Substitutions in a minibinder against a putative monooxygenase

The target is a putative monooxygenase from Streptomycetaceae.

Target sequence: MSEVTVVGRVVAKAGKEAELAQLLQAVIEPTRNEEGSLHYSIQQSIETPEEFIAIERWRHTEDLQRHFRSAHSQHLAAAVESLLAEPIKITTYRELTCGESPHEGDR

Starting binder sequence: SIEELKEEIIEELKKPGRKGEDELEAYYLIAQLAALDAEENGIEVPISDEEFDKYMKMYEELAEEAFKNQ

The two are predicted to dock like this:
């Protein structure tokens, strides 16, 4: 099974950026503790602060499907409905590598 | 509103181009729909795997119905 990289894009309604950020921050630790979670971070756009992305890596697609069923994911889904300006957009990727050795200090 | 968001999710699930190509997005939309429906009806979140599978079956039926109406 190949790893999958995910970008989840969420956009806050005007004036709801801080509230959305708090809800997104609350799922970081539970998500990182899930089986098959290899990376999970939340980023806020510098240019357009209402926009956030989750950068995710999962060992297998099944781990991501289980993540969507998780308690913290379902609580988030219910809580963010009133905060979002747009539906959440999920995009999946496969990593392309160049075959180079890892850089020292690249951690 | 919750009802408006649910209707939007249901309409996205009915679009014919979503099955096979957007499986993970459909999974997310179904999870969101399940959570919204549970909260609206006073059902505790997270819902059981059995309840989630009911939403998965509903998605399959909605997609099939949309396909037949094209």
């Amino acid at each position: 099974m190949s790893e999958v990289t995910v970008v989840g894009r969420v956009v806050a309604k005007a004036g709801k950026e801080a509230e959305l950020a708090q809800l997104l921050q609350a799922v970081i630790e539970p998500t990182r503790n899930e089986e098959g979670s290899l990376h999970y971070s939340i980023q806020q756009s510098i240019e357009t602060p209402e926009e956030f992305i989750a950068i995710e890596r999962w060992r297998h697609t099944e781990d991501l499907q289980r993540h969507f069923r998780s308690a913290h994911s379902q609580h988030l889904a219910a809580a963010v409905e009133s905060l979002l300006a747009e539906p959440i957009k999920i995009t999946t990727y496969r990593e392309l590598t160049c075959g180079e050795s890892p850089h020292e200090g690249d951690r | 509103s919750i009802e408006e968001l649910k209707e939007e999710i249901i309409e996205e699930l009915k679009k014919p181009g979503r099955k096979g190509e957007d499986e993970l997005e459909a999974y997310y939309l179904i999870a969101q729909l399940a959570a919204l429906d549970a909260e609206e009806n006073g059902i505790e979140v997270p819902i059981s795997d059995e309840e989630f599978d009911k939403y998965m079956k509903m998605y399959e039926e909605l997609a099939e119905e949309a396909f037949k109406n094209q």

All structures and outcomes described here are predictions from a model, and none has been checked by experiment.

What happens when the binder's isoleucine 47 changes to phenylalanine and its aspartate 49 to glutamine? Ile47, in a loop, hydrogen-bonds through its backbone to target Gln74, while Asp49, in helix 3, forms a salt bridge with target Arg69. The pair is predicted to be very harmful, and the binder can no longer be placed reliably. Lost charge pairing or the bulkier ring could be responsible.

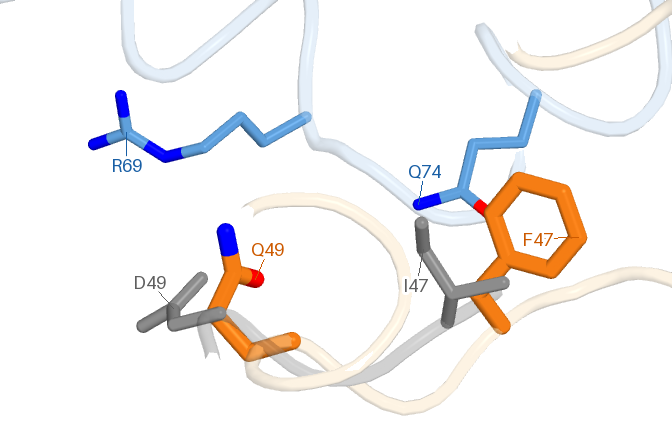
Aspartate 49 to glutamine and isoleucine 47 to phenylalanine near target Arg69 and Gln74, with old side chains gray, new ones orange and target residues blue. Here and below, any dashes link polar atoms that lie close in one sampled model; some don't hold up in repeat predictions, and the text doesn't count them.

How does the starting design respond to changing glutamate 23 to lysine and phenylalanine 52 to tyrosine? Loop residue Glu23 has no lasting target contact, and Phe52, in helix 3, rests against target Arg69. This variant is predicted to be strongly harmful. No dependable binding arrangement emerges, and the effect of the charge reversal cannot be separated from that of the added hydroxyl.

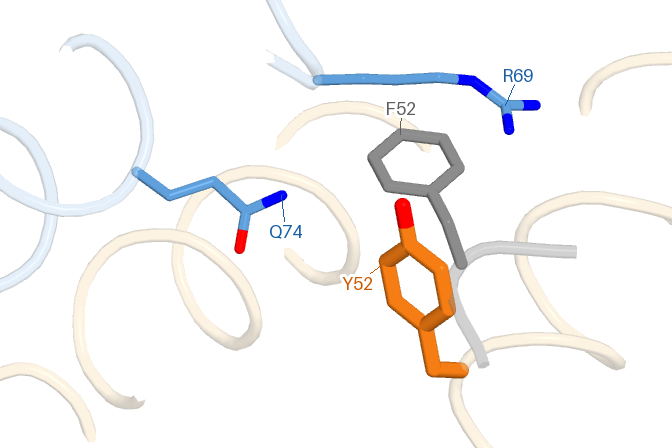
Phenylalanine 52 to tyrosine, overlaid on the earlier design's pose, with target Arg69 and Gln74.

What follows from changing glutamate 25 to glutamine and alanine 31 to serine, both in binder helix 2? Glu25 only grazes target Ile90, and Ala31 lies against target Phe68. The combination is predicted to be helpful and becomes the best design so far. Gln25 hydrogen-bonds to the backbone of Ile90 and Ser31 keeps the Phe68 contact, although binder Asp53 loses its salt bridge to target Arg69. Unlike a carboxylate, an amide can donate a hydrogen bond to an exposed strand backbone. That may explain the gain, but neither substitution is tried alone.

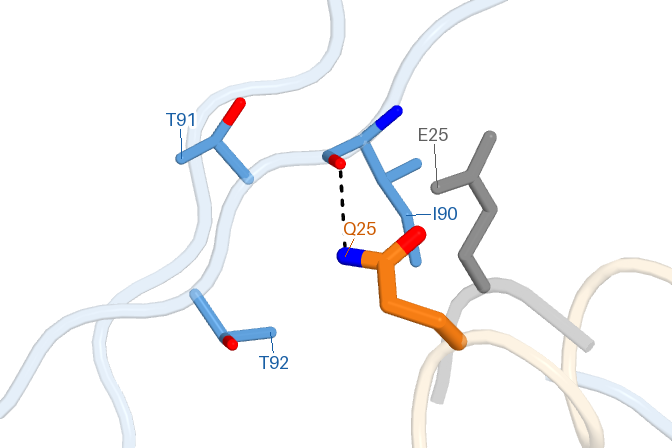
Glutamate 25 to glutamine beside target Ile90, Thr91 and Thr92.

What if the binder's phenylalanine 52, which leans on target Arg69, changes to glutamate? Compared with the best design so far, this is predicted to be very harmful, leaving the binder's position uncertain. An acid might seem a natural partner for arginine, but this site probably depends on the fit of a plain hydrophobic ring.

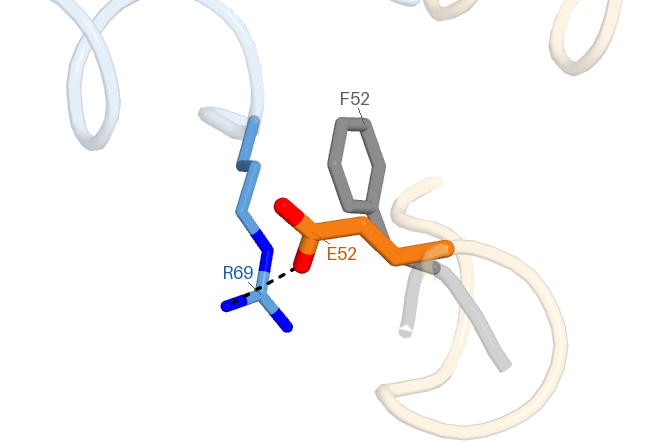
Phenylalanine 52 to glutamate beside target Arg69.

What is the effect of changing proline 46 to asparagine? This binder loop residue sits against target Ala71 and Gln74. The substitution is predicted to be severely harmful. Asn46 merely brushes Gln74, and binder Glu39 leaves target Ala78. New contacts from helix 2 to target Ile88 and Ala77 do not compensate. Proline's compact shape may suit this spot better than a projecting amide.

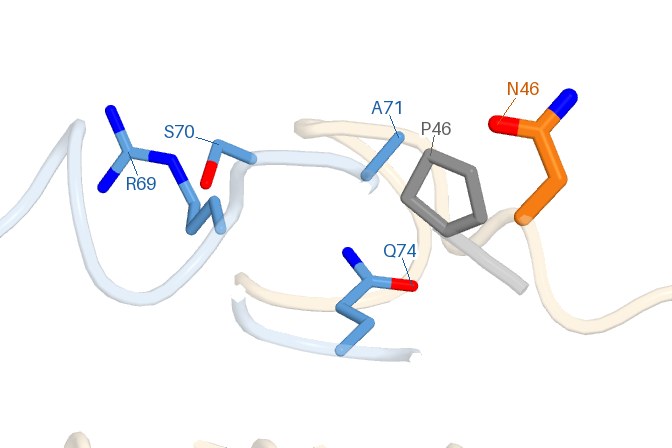
Proline 46 to asparagine, with target Arg69, Ser70, Ala71 and Gln74.

How does the binder fare on changing glutamine 32 to valine and proline 46 to aspartate? Gln32, in helix 2, lightly touches target Ala77 and Ile88, and Pro46 meets target Ala71 and Gln74. Together they are predicted to be very harmful, with no trustworthy placement of the binder. Valine is less suited to helices and aspartate puts a charge at a packing site, so either could contribute.

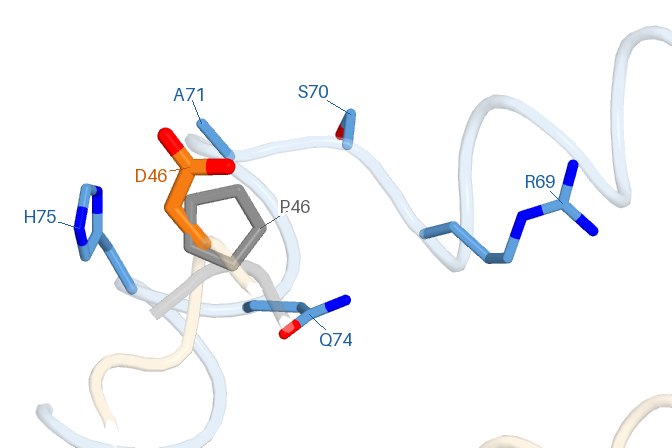
Proline 46 to aspartate, superimposed on the earlier design's pose, near target Ala71, Gln74 and His75.

What comes of changing glutamine 25 to leucine and serine 31 to leucine in binder helix 2? Gln25 bonds to the backbone of target Ile90, and Ser31 contacts target Phe68. The variant is predicted to be highly harmful, and its docking is unresolved. Leucine's side chain cannot make the hydrogen bond at position 25 and may be too large at position 31.

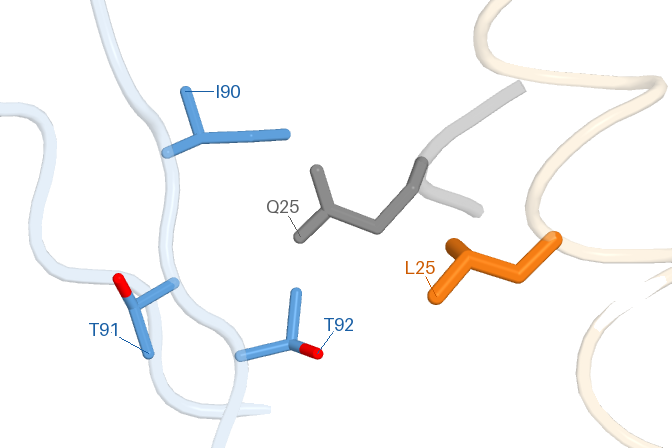
Glutamine 25 to leucine, laid over the earlier design's pose, with target Ile90, Thr91 and Thr92.

What about leucine 36 to tyrosine with glutamate 39 to aspartate? In binder helix 2, Leu36 rests on target Glu81 and Glu39 on target Ala78. These substitutions are predicted to be very harmful, yielding no convincing complex. Enlarging one side chain while shortening the other may spoil the fit against the target helix.

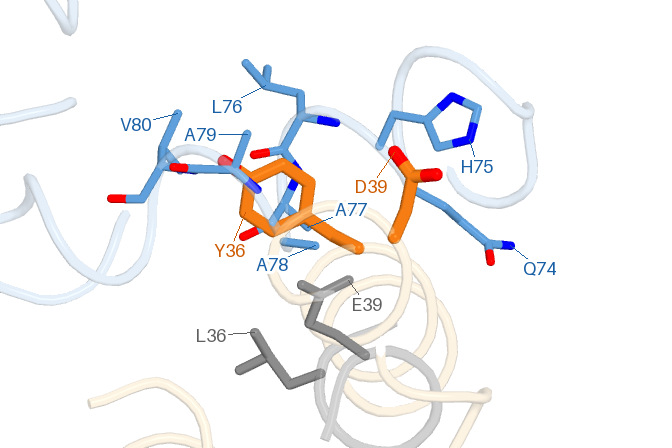
Leucine 36 to tyrosine and glutamate 39 to aspartate, overlaid on the earlier design's pose, along target Gln74 through Val80.

How does changing proline 46 to glutamate affect the binder, whose loop meets target Ala71 and Gln74 here? It is predicted to be strongly harmful. The binder has no well-defined position, perhaps because a long, charged side chain is hard to accommodate where the proline ring sits.

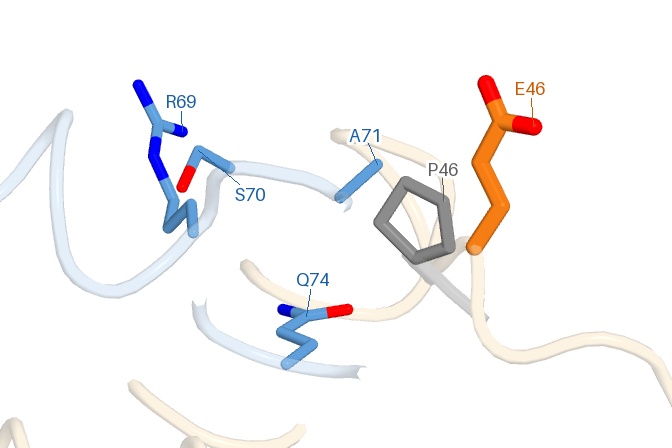
Proline 46 to glutamate near target Arg69, Ser70, Ala71 and Gln74.

And what of proline 46 to tryptophan, at that same contact with target Ala71 and Gln74? This too is predicted to be very harmful, with no reliable arrangement on the target. Since an aromatic ring fails as an acid does, charge alone is an unlikely explanation, and limited room or altered loop shape is more plausible.

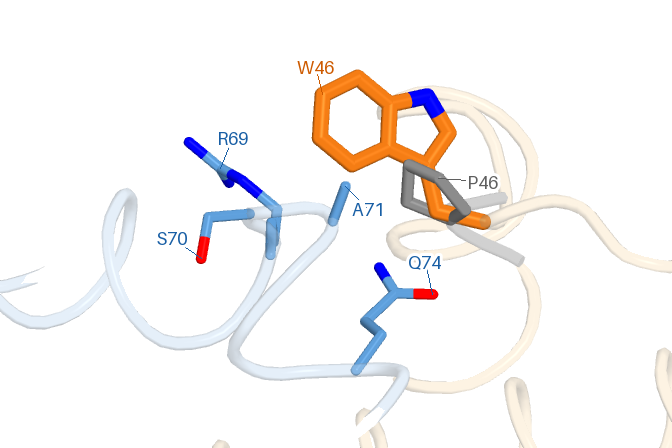
Proline 46 to tryptophan near target Arg69, Ser70, Ala71 and Gln74.

What results from changing aspartate 22 to valine and glutamine 25 to leucine? Asp22, in a binder loop, has no consistent target partner, while Gln25 bonds to the backbone of target Ile90. The pair is predicted to be harmful. Val22 remains unengaged, Leu25 only skims Ile90, and other contacts rearrange, with binder Ser31 leaving target Phe68. The missing hydrogen bond is a likely cost. The larger setback when Leu25 comes with Leu31 suggests that Leu31 adds harm of its own.

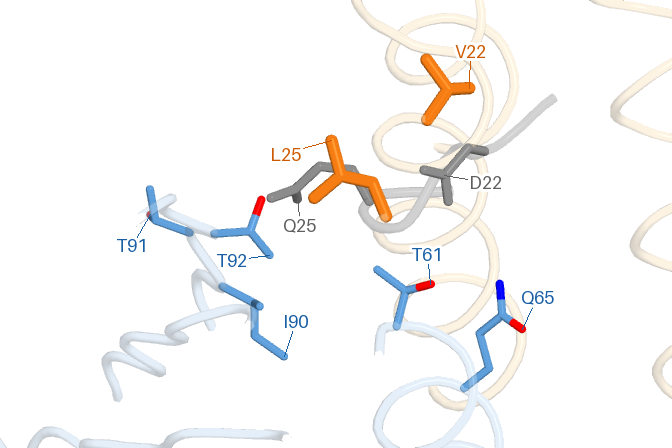
Glutamine 25 to leucine and aspartate 22 to valine, with target Thr61, Gln65, Ile90 and Thr92.

Where does changing proline 46 to leucine and aspartate 49 to glutamine leave the binder? Pro46 touches target Ala71 and Gln74, and Asp49 pairs with target Arg69. The variant is predicted to be severely harmful and cannot be docked with confidence. It removes both a compact loop residue and a charge partner for Arg69, and either loss may matter.

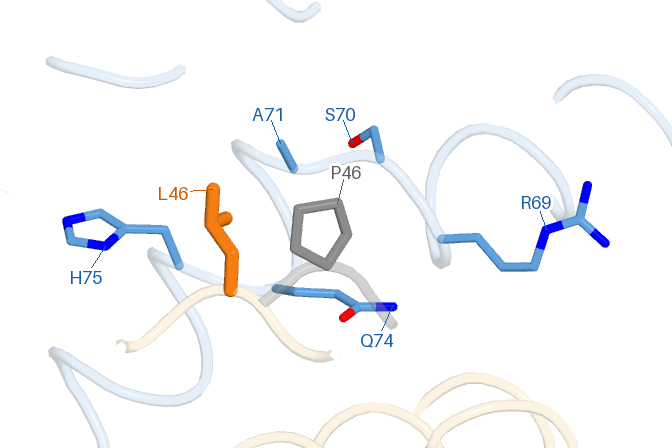
Proline 46 to leucine beside target Ala71, Gln74 and His75.

What happens on changing tyrosine 27 to leucine and leucine 36 to arginine in binder helix 2? Tyr27 lies against target Gln65, Phe68 and Arg69 and hydrogen-bonds to Arg69, while Leu36 contacts target Glu81. This is predicted to be very harmful. Arg36 gains a salt bridge with Glu81, but Leu27 keeps only Gln65 and Phe68, and the binder shifts, losing packing at target Thr61, Gln74 and Ala78. The new charge pair apparently cannot offset the disturbed fit.

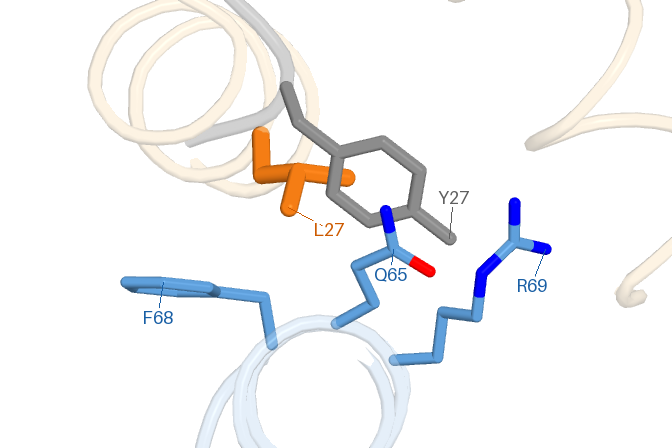
Tyrosine 27 to leucine, with target Gln65, Phe68 and Arg69.

How do tyrosine 28 to phenylalanine and proline 46 to serine work together? Tyr28, in binder helix 2, contacts target Phe68 and Ile90, and Pro46 contacts target Ala71 and Gln74. They are predicted to be harmless, leaving the design about level, and are not carried forward. Phe28 also reaches target Ile88, while Ser46 makes no stable contact. Target Gln74 now bonds to the binder backbone at Ser31 and Ala35 instead of Ile47. Small serine may be tolerated where larger residues are not, or Phe28 may offset its cost.

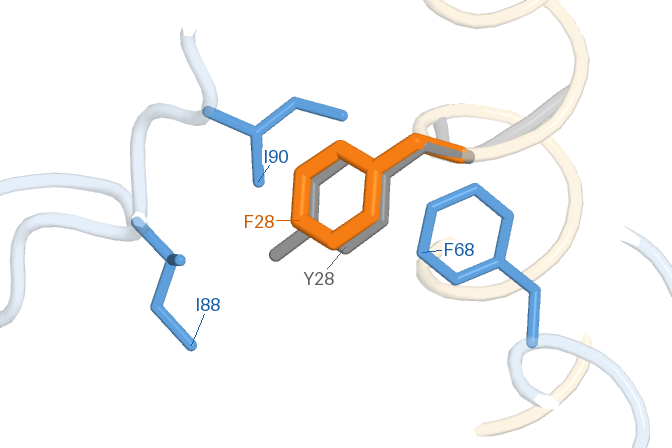
Tyrosine 28 to phenylalanine among target Phe68, Ile88 and Ile90.

What if glutamine 25 changes to methionine and glutamate 39 to glutamine? In binder helix 2, Gln25 bonds to the backbone of target Ile90 and Glu39 sits against target Ala78. The variant is predicted to be harmful. Met25 packs against Ile90 without the hydrogen bond, and Gln39 hardly reaches Ala78. This again suggests that hydrophobic contact is a poor exchange for the amide at position 25, though position 39 may share the blame.

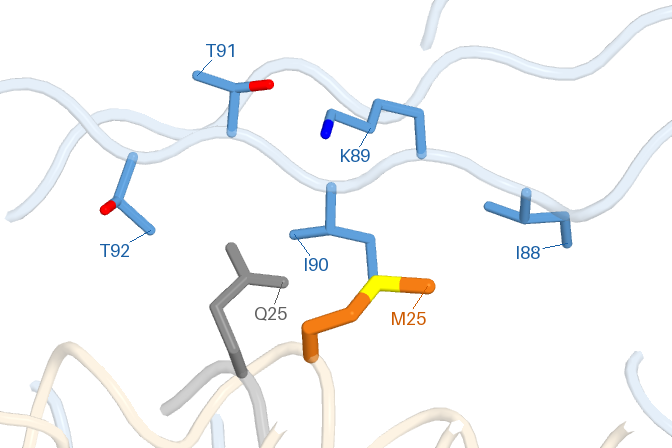
Glutamine 25 to methionine along target Ile88 through Thr92.

What does changing leucine 24 to phenylalanine do? Leu24, early in binder helix 2, touches target Thr61 and Leu64. The substitution is predicted to be helpful and joins Gln25 and Ser31 in the best design so far. Phe24 keeps both contacts and adds target Phe68 and Thr92, so the larger ring probably fills the space between target helix and strand more fully. Elsewhere, binder Ser1, Glu8 and Glu12 engage target Glu81, Pro87 and Lys89, respectively, while binder Ser31 stops packing against Phe68.

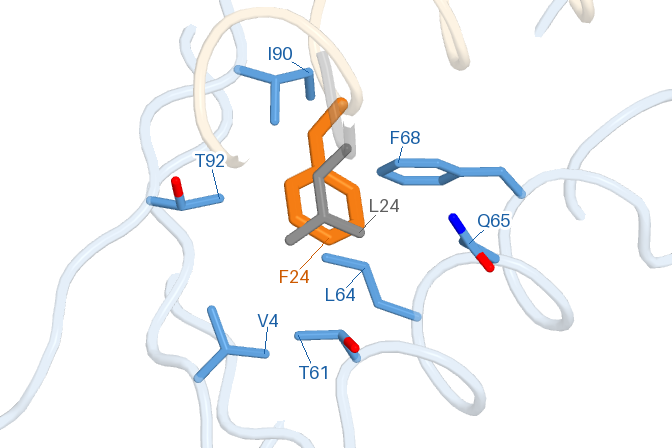
Leucine 24 to phenylalanine among target Thr61, Leu64, Phe68 and Thr92.

How does this design take alanine 35 to isoleucine with aspartate 53 to tyrosine? Ala35, in binder helix 2, meets target Gln74, and Asp53, in helix 3, has no persistent target contact. The pair is predicted to be very harmful. Ile35 adds contact with target Ala78 and Tyr53 stays unengaged, while the bonds from binder Ser1 to target Glu81 and from binder Glu12 to target Lys89 disappear. The local contacts do not explain so large a decline.

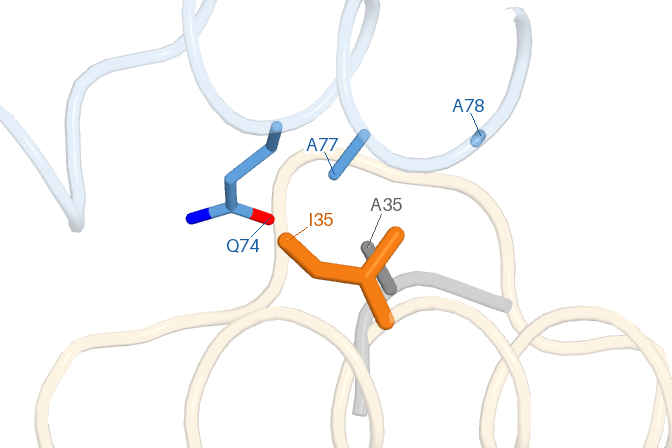
Alanine 35 to isoleucine beside target Gln74, Ala77 and Ala78.

What is the effect of changing serine 31 to valine and valine 45 to isoleucine? Binder Ser31 now hydrogen-bonds to target Gln74 and the backbone of target Phe68, while loop residue Val45 rests on target Gln74 and His75. The pair is predicted to be helpful and is kept. Val31 packs against Gln74, Ile45 retains both contacts and adds a backbone hydrogen bond to His75, and binder Pro46 regains Gln74. Binder Glu12 loses its salt bridge to target Lys89. Slightly larger nonpolar groups may enclose Gln74 more snugly, though their separate contributions are unknown.

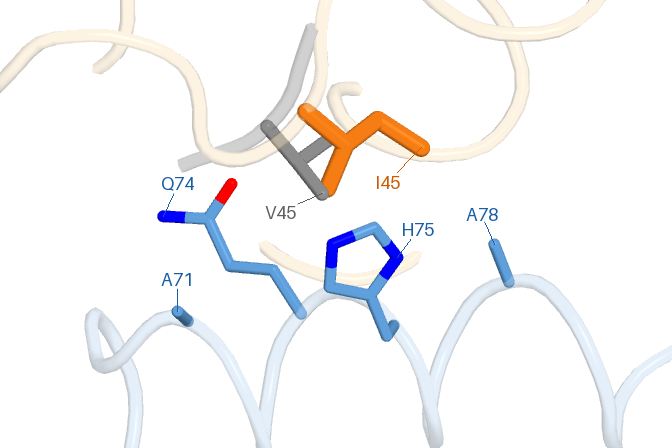
Valine 45 to isoleucine, with target Ala71, Gln74, His75 and Ala78.

This variant is the best overall, predicted to be far better than the start and to have a confidently modelled interface. Relative to the starting binder, it changes leucine 24 to phenylalanine, glutamate 25 to glutamine, alanine 31 to valine and valine 45 to isoleucine.

Final binder sequence: SIEELKEEIIEELKKPGRKGEDEFQAYYLIVQLAALDAEENGIEIPISDEEFDKYMKMYEELAEEAFKNQ

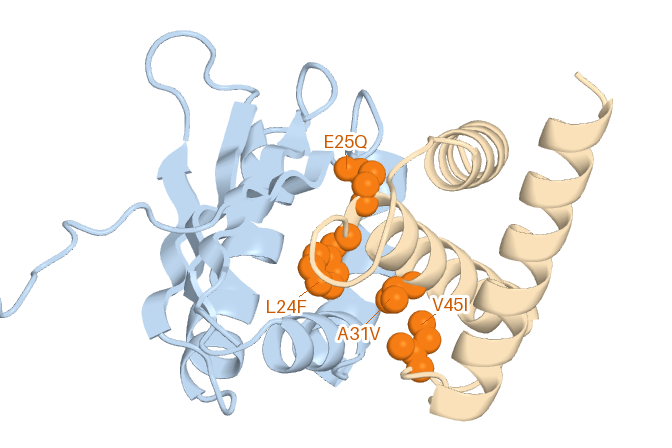
The whole final complex, with the target pale blue, the binder pale orange and side chains that differ from the start as orange spheres.

Against this target, the predictions favor a binder helix that presents aromatic rings at positions 24, 27 and 28 around target Phe68. Phenylalanine at 24 has the clearest support, since it helps on its own. Position 25 appears to want an amide that can bond to the target strand at Ile90. Modest side chains at binder positions 31 and 35, here valine and alanine, suit target Gln74, while binder Leu36 covers target Ala78 and Glu81. In the binder loop, Ile45, Pro46 and the backbone of Ile47 hold the patch formed by target Ala71, Gln74 and His75. In helix 3, the favored partners for target Arg69 are an acid at 49 and phenylalanine at 52.

The predictions argue most directly against glutamate at binder position 52 and against asparagine, glutamate or tryptophan at 46. Paired substitutions also suggest, less firmly, avoiding hydrophobic residues at 25, leucine at 27 or 31, extra bulk at 35 or 36, and loss of the charge at 49.